Interviewer: The target is a DUF4440 domain-containing protein from Oxalobacteraceae, possibly just one domain of it.

Target sequence: MRKSIKSFVTAIYLVTFAAMSPVMATDQNTDWEAQVRKADDAYWHDFNFSHSTALKAYLTSDVEFYHDLGGSIIGYEALAKVNAGMDDAKNRGRRMVVPETLRILPMRKGKDIYGALVMGEHDFFSTESGKVVKRTLRASFTHLMLLQDGAWKIARIYSYEHKPVTDTDK

Starting nanobody, numbered sequentially along the chain: QVQLVESGGGLVRPGGSLRLSCAASGSNFEGMAMGWYRQAPGKQRELVARITVDGNTNYADSVKGRFTISRDNAKNAVYLQMNSLKPEDTAVYYCNAFFVFVAGLPYWGQGTQVTVSS

The predicted pose of the binder on its target:
Amino acid sequence: MRKSIKSFVTAIYLVTFAAMSPVMATDQNTDWEAQVRKADDAYWHDFNFSHSTALKAYLTSDVEFYHDLGGSIIGYEALAKVNAGMDDAKNRGRRMVVPETLRILPMRKGKDIYGALVMGEHDFFSTESGKVVKRTLRASFTHLMLLQDGAWKIARIYSYEHKPVTDTDK
Amino acid sequence: QVQLVESGGGLVRPGGSLRLSCAASGSNFEGMAMGWYRQAPGKQRELVARITVDGNTNYADSVKGRFTISRDNAKNAVYLQMNSLKPEDTAVYYCNAFFVFVAGLPYWGQGTQVTVSS
Repeated sequence: MRKSIKSFVTAIYLVTFAAMSPVMATDQNTDWEAQVRKADDAYWHDFNFSHSTALKAYLTSDVEFYHDLGGSIIGYEALAKVNAGMDDAKNRGRRMVVPETLRILPMRKGKDIYGALVMGEHDFFSTESGKVVKRTLRASFTHLMLLQDGAWKIARIYSYEHKPVTDTDK
Repeated sequence: QVQLVESGGGLVRPGGSLRLSCAASGSNFEGMAMGWYRQAPGKQRELVARITVDGNTNYADSVKGRFTISRDNAKNAVYLQMNSLKPEDTAVYYCNAFFVFVAGLPYWGQGTQVTVSS
């Protein structure tokens, strides 16, 4: 009877110990790369799902957007006008990063990190009534992110190598 | 979805002029790169002119100096001013657009006929 009680107590103790690891590590250990990743992920989430005014929090006032086929948009106010067009559900698309292509590289002044490059590929999807209809394009992207007043913000957006996808490219 | 509606086509004599218009329905016109393509009978569709979101233009060599593309963001419209028209300009002219943020495949209008003959 003592062996069964010890095994039961040991099982309870191990379950309790395992439950603490994810929360404590997340709460107590923040680095620049994790912060950049979180800010970039939040930007794309709000790009896909939120009213365009939510995007202001992620952008520098002097943000610039460059497209390899479509030209450039210079300054926050000009970019905000284009972002506002996505508030019409008929114009709303979906962008998804291709996770295995994502790279995050530091930008340094001496020992200090002042910025980061976030690079990778993304897929674009058309939508109807908020639902994905079709994957349409694959493209490369690069964000220059800057640390401003304790927040990571996007200063430069590059979208390039736009390639249509076929119905068999999933 | 974006709808593109062309107008201003017709019959014109050689040396004449036409102005094509393309009205875009929906929002986000400021984020659209726009263009004009044409297709003559038995030929492939070819680029005539395009204009970027920031107003940079590009022309086919065959129309350079004769045709001018422009945009009016307040009216959600793109125009093609065609001067010194030649019989070889005879074609169906198509408006074309794509969004720079939410890159879907290009949108196409239904086309407008331009005929240049005596």

Designer: Every structure and binding outcome here is computed, and none is measured.

Interviewer: What does p.Thr52Ile+p.Val53Phe do in the nanobody's CDR2?

Designer: It is predicted to impair binding severely. In the starting design, Thr52 rests against the target's Gly70 and Gly71, while Val53 touches Gly71 and makes a backbone hydrogen bond with Gly70. The variant has no reliable placement on the target. Glycines allow a close approach, which these substitutions may disturb, but neither can be blamed alone. The starting design remains the baseline.

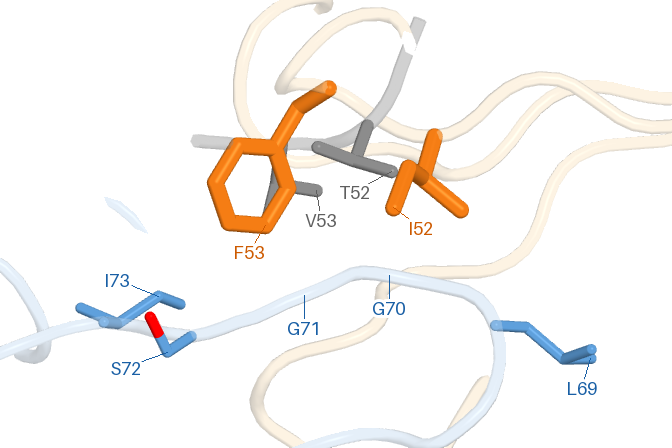
The p.Thr52Ile+p.Val53Phe site beside target residues Leu69 to Ile73, with old side chains in gray, new ones in orange and the target's residues in blue. In every panel, a dashed line is a polar contact in that particular model; the text follows the consensus of the predictions, so the two can differ.

Interviewer: And p.Thr52Asn by itself?

Designer: Predicted affinity falls sharply, and again no dependable complex emerges. Asparagine is polar like threonine, but lacks its branch next to the backbone. Polarity alone seems insufficient against the target's glycine loop, so threonine stays.

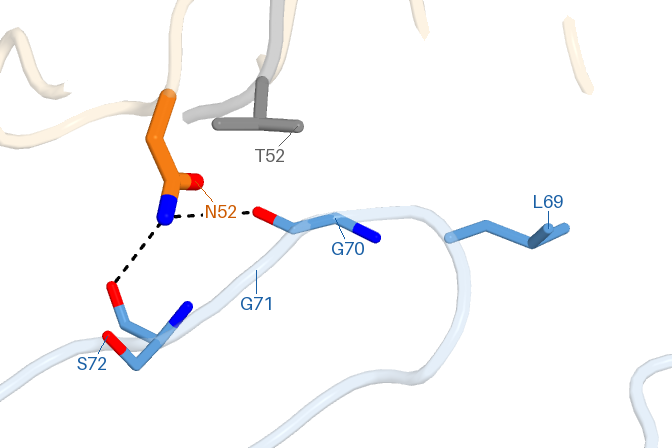
The p.Thr52Asn substitution near the target's Leu69, Gly70, Gly71 and Ser72.

Interviewer: How does p.Val102Tyr fare in CDR3?

Designer: It is expected to enhance affinity. Valine touches the target's Phe47, Met86 and Gly93. Tyrosine keeps those partners and also reaches Arg92 and Phe124, suggesting that its broad ring fills space that valine leaves empty. This becomes the baseline.

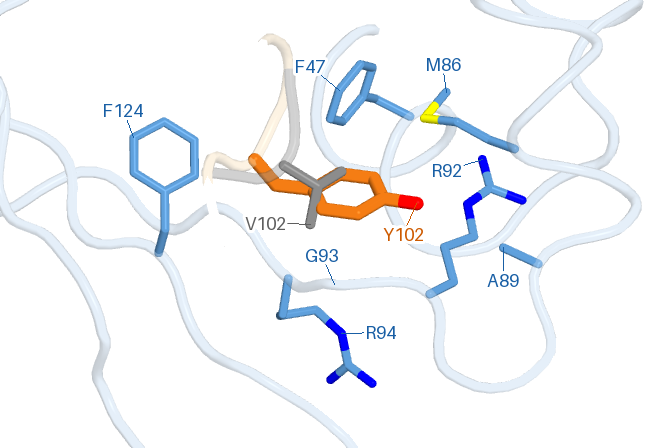
The p.Val102Tyr substitution among the target's Phe47, Met86, Arg92, Gly93 and Phe124.

Interviewer: With that in place, what about p.Thr52Ser+p.Phe101Met?

Designer: Predicted binding is reduced. Ser52 retains the target's Gly70 but loses Gly71. In CDR3, Phe101 sits in a largely hydrophobic pocket formed by the target's Phe47, Phe65, Ile73, Leu79, Val82, Asn83 and Met86, and methionine keeps only Phe65, Leu79 and Val82. The nanobody's Phe99 also leaves the target's Val82 and Met86. Packing thins at both substituted sites, so either could be responsible, and neither is kept.

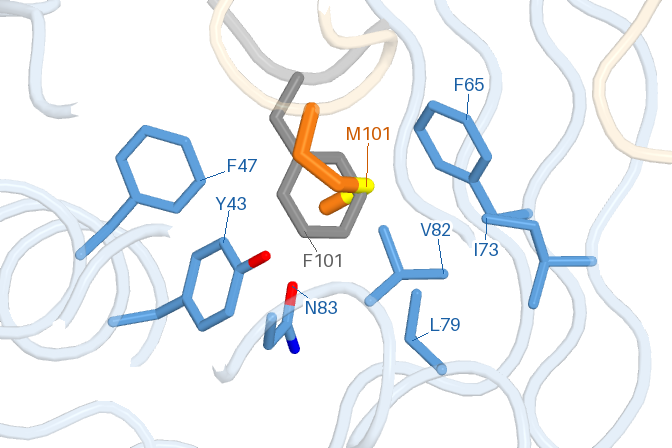
The p.Phe101Met substitution with the target's Phe47, Phe65, Ile73, Leu79, Val82 and Asn83.

Interviewer: What happens with p.Arg50Leu in CDR2?

Designer: Predicted affinity drops steeply, and the nanobody cannot be placed with confidence. Arg50 has no consistent target contact in the baseline, so the contacts don't explain this. It may help shape the nanobody's own binding surface, and it stays.

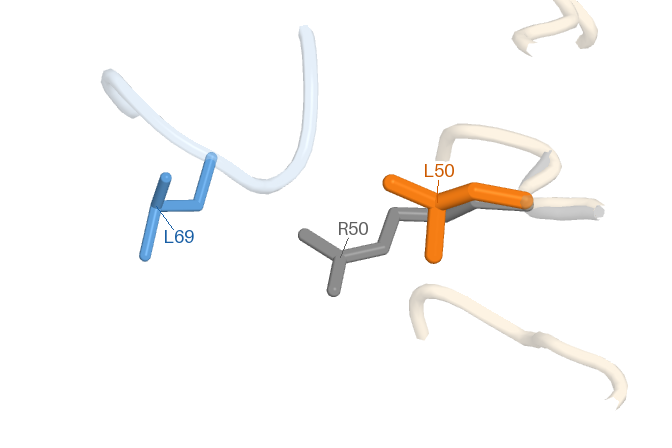
The p.Arg50Leu variant laid onto the earlier design's pose, near the target's Leu69.

Interviewer: And p.Gly31Ser, in CDR1?

Designer: It is expected to reduce affinity greatly. Gly31 only grazes the target's Val82, and serine finds no stable partner. The nanobody shifts, bringing its Ala33, Arg50 and Thr52 against the target's Leu69. Thr52 leaves the target's Gly70 and Gly71, and Val53 loses its backbone hydrogen bond. Perhaps CDR1 needs a backbone shape that glycine adopts most easily. The baseline stands.

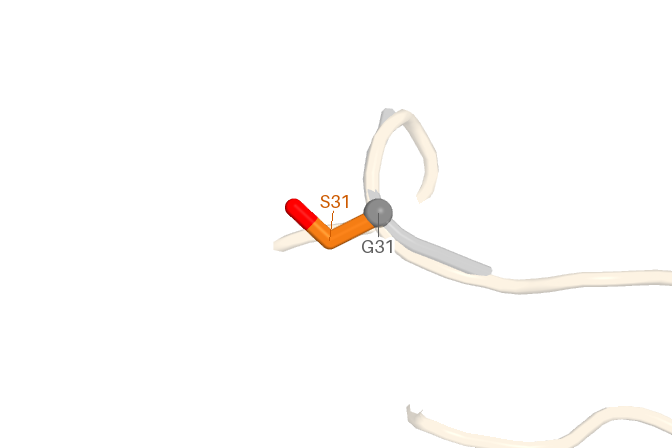
The p.Gly31Ser site with the old binder laid onto the new pose, where no target residue is close enough to be drawn.

Interviewer: Back in CDR3, what does p.Ala103Pro do?

Designer: Predicted binding is improved. Alanine merely brushes the target's His67, Phe124, Thr136, Leu137 and His162, whereas proline packs against Phe124, Leu137 and His162. Next door, the nanobody's Tyr102 gains hydrogen bonds to the target's Asn48 and the backbone of Phe47, and contacts Arg94. Proline's ring adds nonpolar surface and restricts the backbone, which may hold the tyrosine in a productive position. The baseline now carries Tyr102 and Pro103.

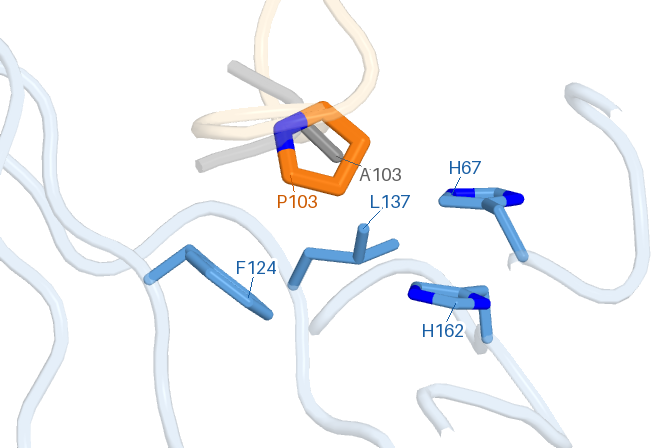
The p.Ala103Pro substitution against the target's His67, Phe124, Leu137 and His162.

Interviewer: How about p.Phe98Trp in the same loop?

Designer: That is predicted to impair binding badly. Phenylalanine lies against the target's His67, Leu69 and Gly70, and tryptophan loses Gly70. The nanobody's Asn28, Glu30 and Val53 also lose contact with the target's Gly85, Lys81 and Ser72, respectively. The larger ring may unsettle the neighboring loops, so Phe98 stays.

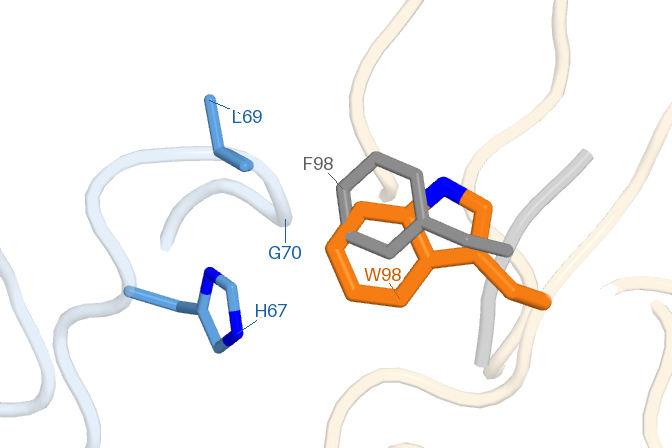
The p.Phe98Trp substitution beside the target's His67, Leu69 and Gly70.

Interviewer: What comes of p.Gly104Leu, also in CDR3?

Designer: Predicted affinity falls. Glycine skims the target's Thr136 and Leu137, and leucine does pack against Thr136. The nanobody's Val100 even gains a backbone hydrogen bond to the target's His67. However, Tyr102 loses its bond to the target's Phe47 backbone, and Phe101 loses the target's Ile73. A side chain here probably alters how CDR3 sits, and it is not carried forward.

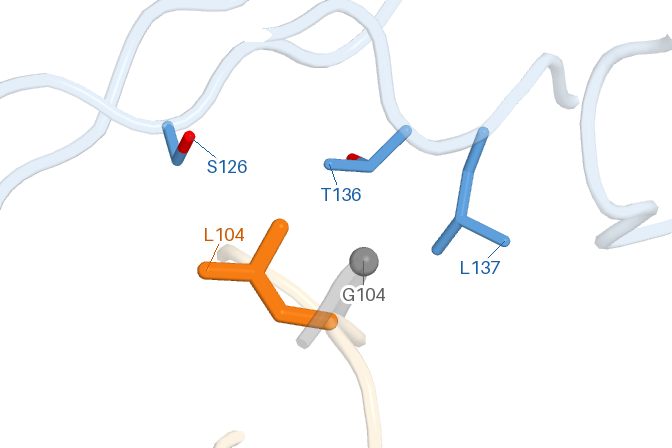
The p.Gly104Leu substitution near the target's Ser126, Thr136 and Leu137.

Interviewer: And the combination p.Thr52Asp+p.Phe98Thr?

Designer: Predicted binding is drastically reduced, with no trustworthy pose. Both original residues touch the target's Gly70. Aspartate brings a charge to an uncharged stretch, while threonine removes the ring that covers the target's His67 and Leu69. Either could be costly, and the baseline keeps both originals.

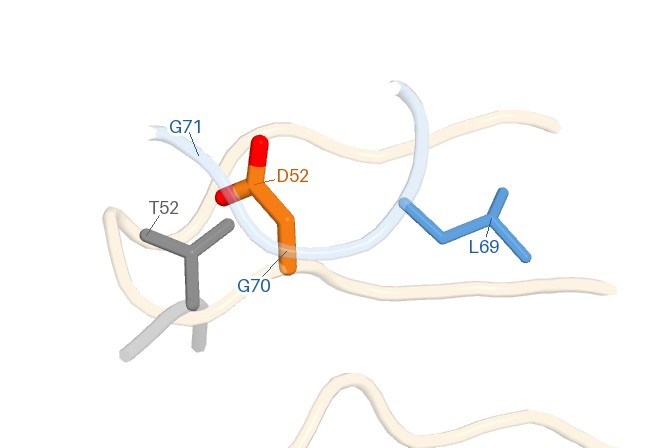
The p.Thr52Asp substitution beside the target's Leu69, Gly70 and Gly71.

Interviewer: What does p.Tyr102Leu show?

Designer: It is expected to reduce affinity. Leucine holds on to the target's Arg92 and Gly93, but loses Phe47, Met86 and Arg94. Having no hydroxyl, it also gives up the hydrogen bonds to Asn48 and the Phe47 backbone. Taken with the earlier valine, this suggests that the site prefers a long aromatic side chain with a polar tip. Tyrosine stays.

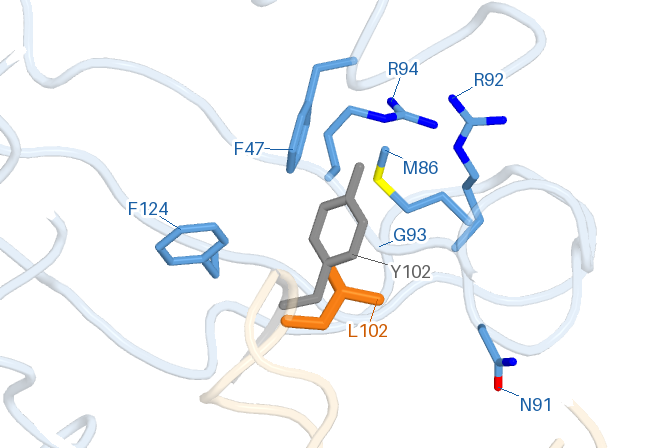
The p.Tyr102Leu substitution among the target's Phe47, Met86, Arg92, Gly93 and Arg94.

Interviewer: How does p.Val53Ile turn out in CDR2?

Designer: Predicted affinity declines. Isoleucine preserves the backbone bond to the target's Gly70 and the packing on Gly71 and Ser72, and adds packing on Gly70 and Ile73. CDR1 gains hydrogen bonds too. Yet the nanobody's Tyr102 loses its bonds to the target's Phe47 and Asn48. The extra bulk may nudge the nanobody enough to trade valuable contacts for lesser ones, so valine is retained.

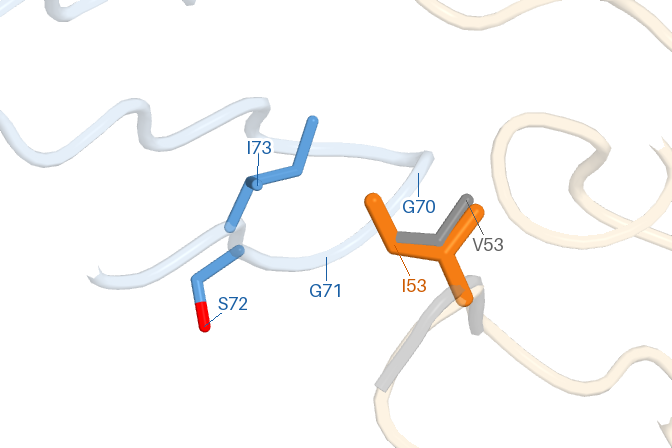
The p.Val53Ile substitution along the target's Gly70, Gly71, Ser72 and Ile73.

Interviewer: What about p.Gly31Val+p.Arg50Tyr?

Designer: The pair is predicted to impair binding heavily. Val31 has no lasting target contact, while Tyr50 packs against the target's Leu69, which arginine hardly touches. The pose moves, separating the nanobody's Asn28, Glu30 and Thr52 from the target's Gly85, Lys81 and Gly70, respectively. This echoes the earlier trials at both positions, though it cannot divide the effect between them. The baseline is unchanged.

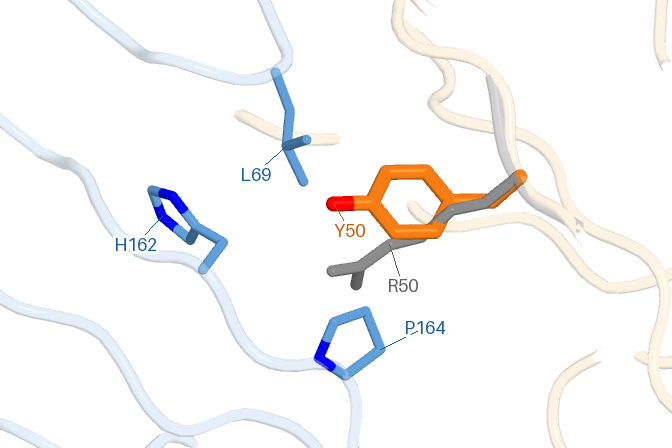
The p.Arg50Tyr substitution near the target's Leu69, His162 and Pro164, with the old binder laid onto the new pose.

Interviewer: And p.Thr52Phe?

Designer: Predicted binding is reduced. The ring contacts the target's Leu69 and Gly70 in place of Gly70 and Gly71, and the nanobody's Asp54 loses its packing on the target's Gly71 and Ser72. Phenylalanine retains a pose where the smaller asparagine does not, so size alone is no explanation. Threonine's particular shape seems to seat CDR2 best, and it remains.

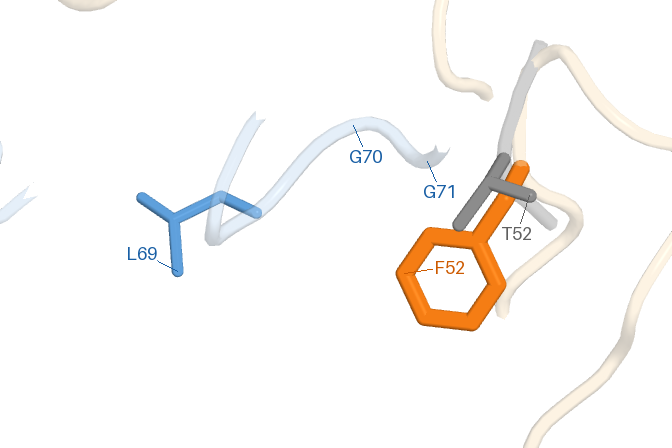
The p.Thr52Phe substitution next to the target's Leu69, Gly70 and Gly71.

Interviewer: What does p.Gly31Trp do?

Designer: Predicted affinity plunges. The light touch on the target's Val82 gives way to no credible pose at all. With serine and the valine-containing pair also faring poorly, the simplest inference is that this position tolerates a side chain badly, whether for lack of room or because of backbone geometry. Glycine stays.

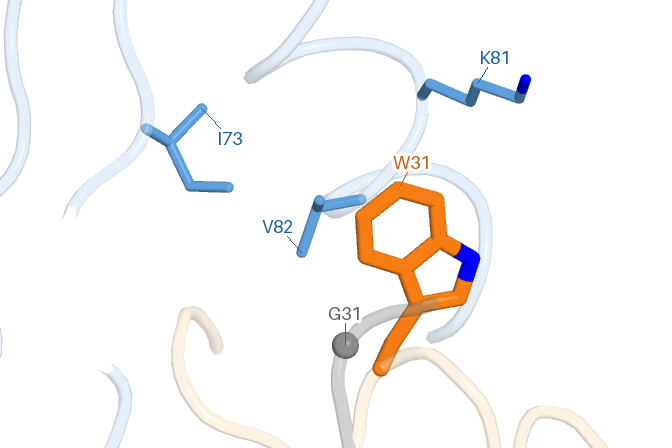
The p.Gly31Trp substitution near the target's Ile73, Lys81 and Val82.

Interviewer: How does p.Asn28Met+p.Phe101Leu compare with the baseline?

Designer: Predicted affinity rises. In CDR1, Asn28 touches the target's Gly85 and hydrogen-bonds to the Val82 backbone, whereas methionine packs against Met86. Leu101 keeps the target's Phe47, Phe65, Leu79, Val82 and Asn83, giving up Ile73 and Met86, and the nanobody's Pro103 gains the target's His67. Branched leucine may fit the pocket well while Met28 takes over the nonpolar contact with Met86. Neither can be credited separately, and both enter the baseline.

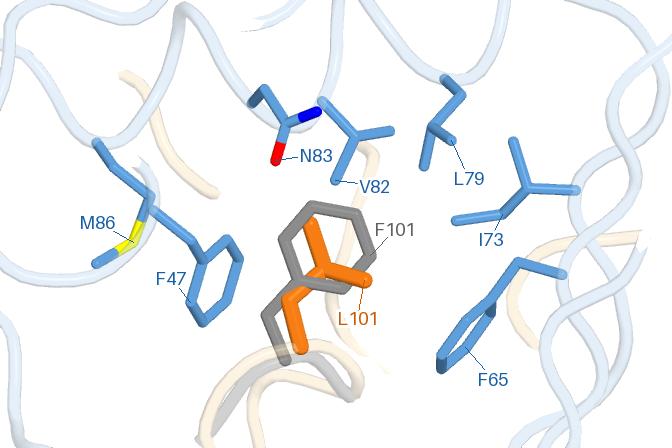
The p.Phe101Leu substitution among the target's Phe47, Phe65, Leu79, Val82, Asn83 and Met86.

Interviewer: What about p.Leu105Asn in CDR3?

Designer: Predicted binding is essentially unchanged. Leucine scarcely reaches the target's Ser126, and asparagine makes no persistent contact. The position appears to contribute little to the interface, and the baseline keeps leucine.

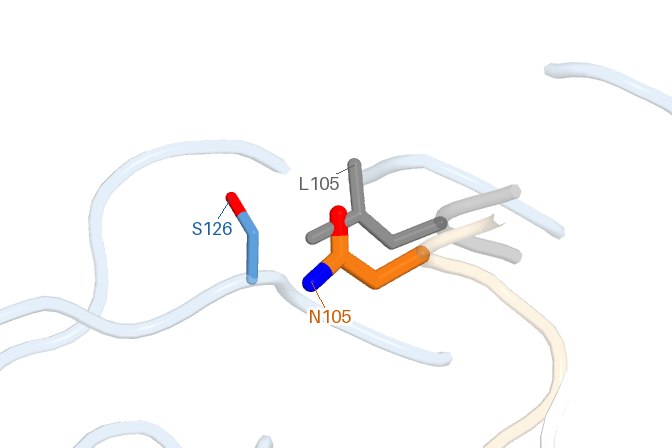
The p.Leu105Asn substitution near the target's Ser126.

Interviewer: And p.Met28Asn+p.Gly104Pro?

Designer: It is predicted to impair binding. Asn28 regains its hydrogen bond to the target's Val82 backbone and touches Val82, Gly85 and Met86. Pro104 packs against the target's Phe124 and Leu137, but loses glycine's backbone hydrogen bond to Thr136, perhaps because proline has no amide hydrogen to donate. The nanobody's Tyr102 also loses its bond to the target's Asn48. Since the substitutions come together, this does not isolate the value of Met28. The baseline holds.

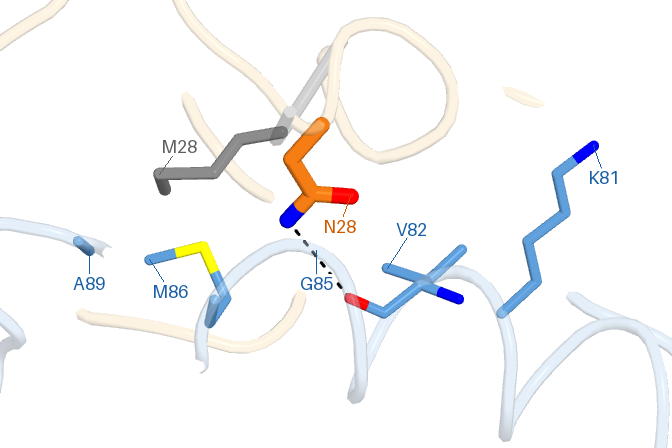
The p.Met28Asn substitution beside the target's Lys81, Val82, Gly85 and Met86.

Interviewer: Which design comes out best overall?

Designer: The one carrying p.Asn28Met+p.Phe101Leu+p.Val102Tyr+p.Ala103Pro. Its predicted binding is greatly improved over the start, and its interface is modelled with confidence.

Final sequence: QVQLVESGGGLVRPGGSLRLSCAASGSMFEGMAMGWYRQAPGKQRELVARITVDGNTNYADSVKGRFTISRDNAKNAVYLQMNSLKPEDTAVYYCNAFFVLYPGLPYWGQGTQVTVSS

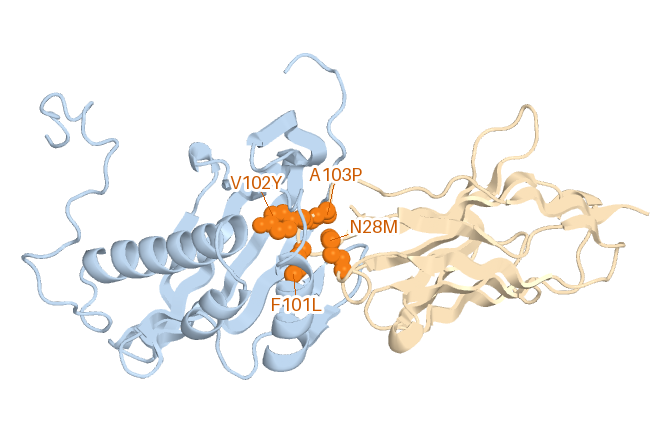
The whole final complex, with the target in pale blue, the binder in pale orange and side chains that differ from the start as orange spheres.

Interviewer: What does this target want from a binder?

Designer: The predictions favor a closely fitted, largely hydrophobic CDR3. The nanobody's Phe98 and Val100 cover the target's His67 and Gly70. Position 101 suits a hydrophobic side chain in the pocket around the target's Phe47, Phe65, Leu79 and Val82, with leucine favored when paired with Met28 against the target's Met86. Position 102 favors tyrosine for both packing and hydrogen bonds, and 103 favors proline against the target's Phe124 and Leu137. Gly104 supplies a backbone bond to the target's Thr136.

In CDR2, they favor compact Thr52 and Val53, with Asp54, along the target's Gly70 to Ser72. In CDR1, Ser27 bonds to the target's Gly85 backbone and Glu30 forms a salt bridge with its Lys81, though neither is varied here.

They argue against replacing Thr52, enlarging positions 53, 98 or 104, or changing Gly31 or Arg50, however little those two touch the target. Added contacts are a poor bargain when they unseat CDR2 or cost Tyr102 its hydrogen bonds.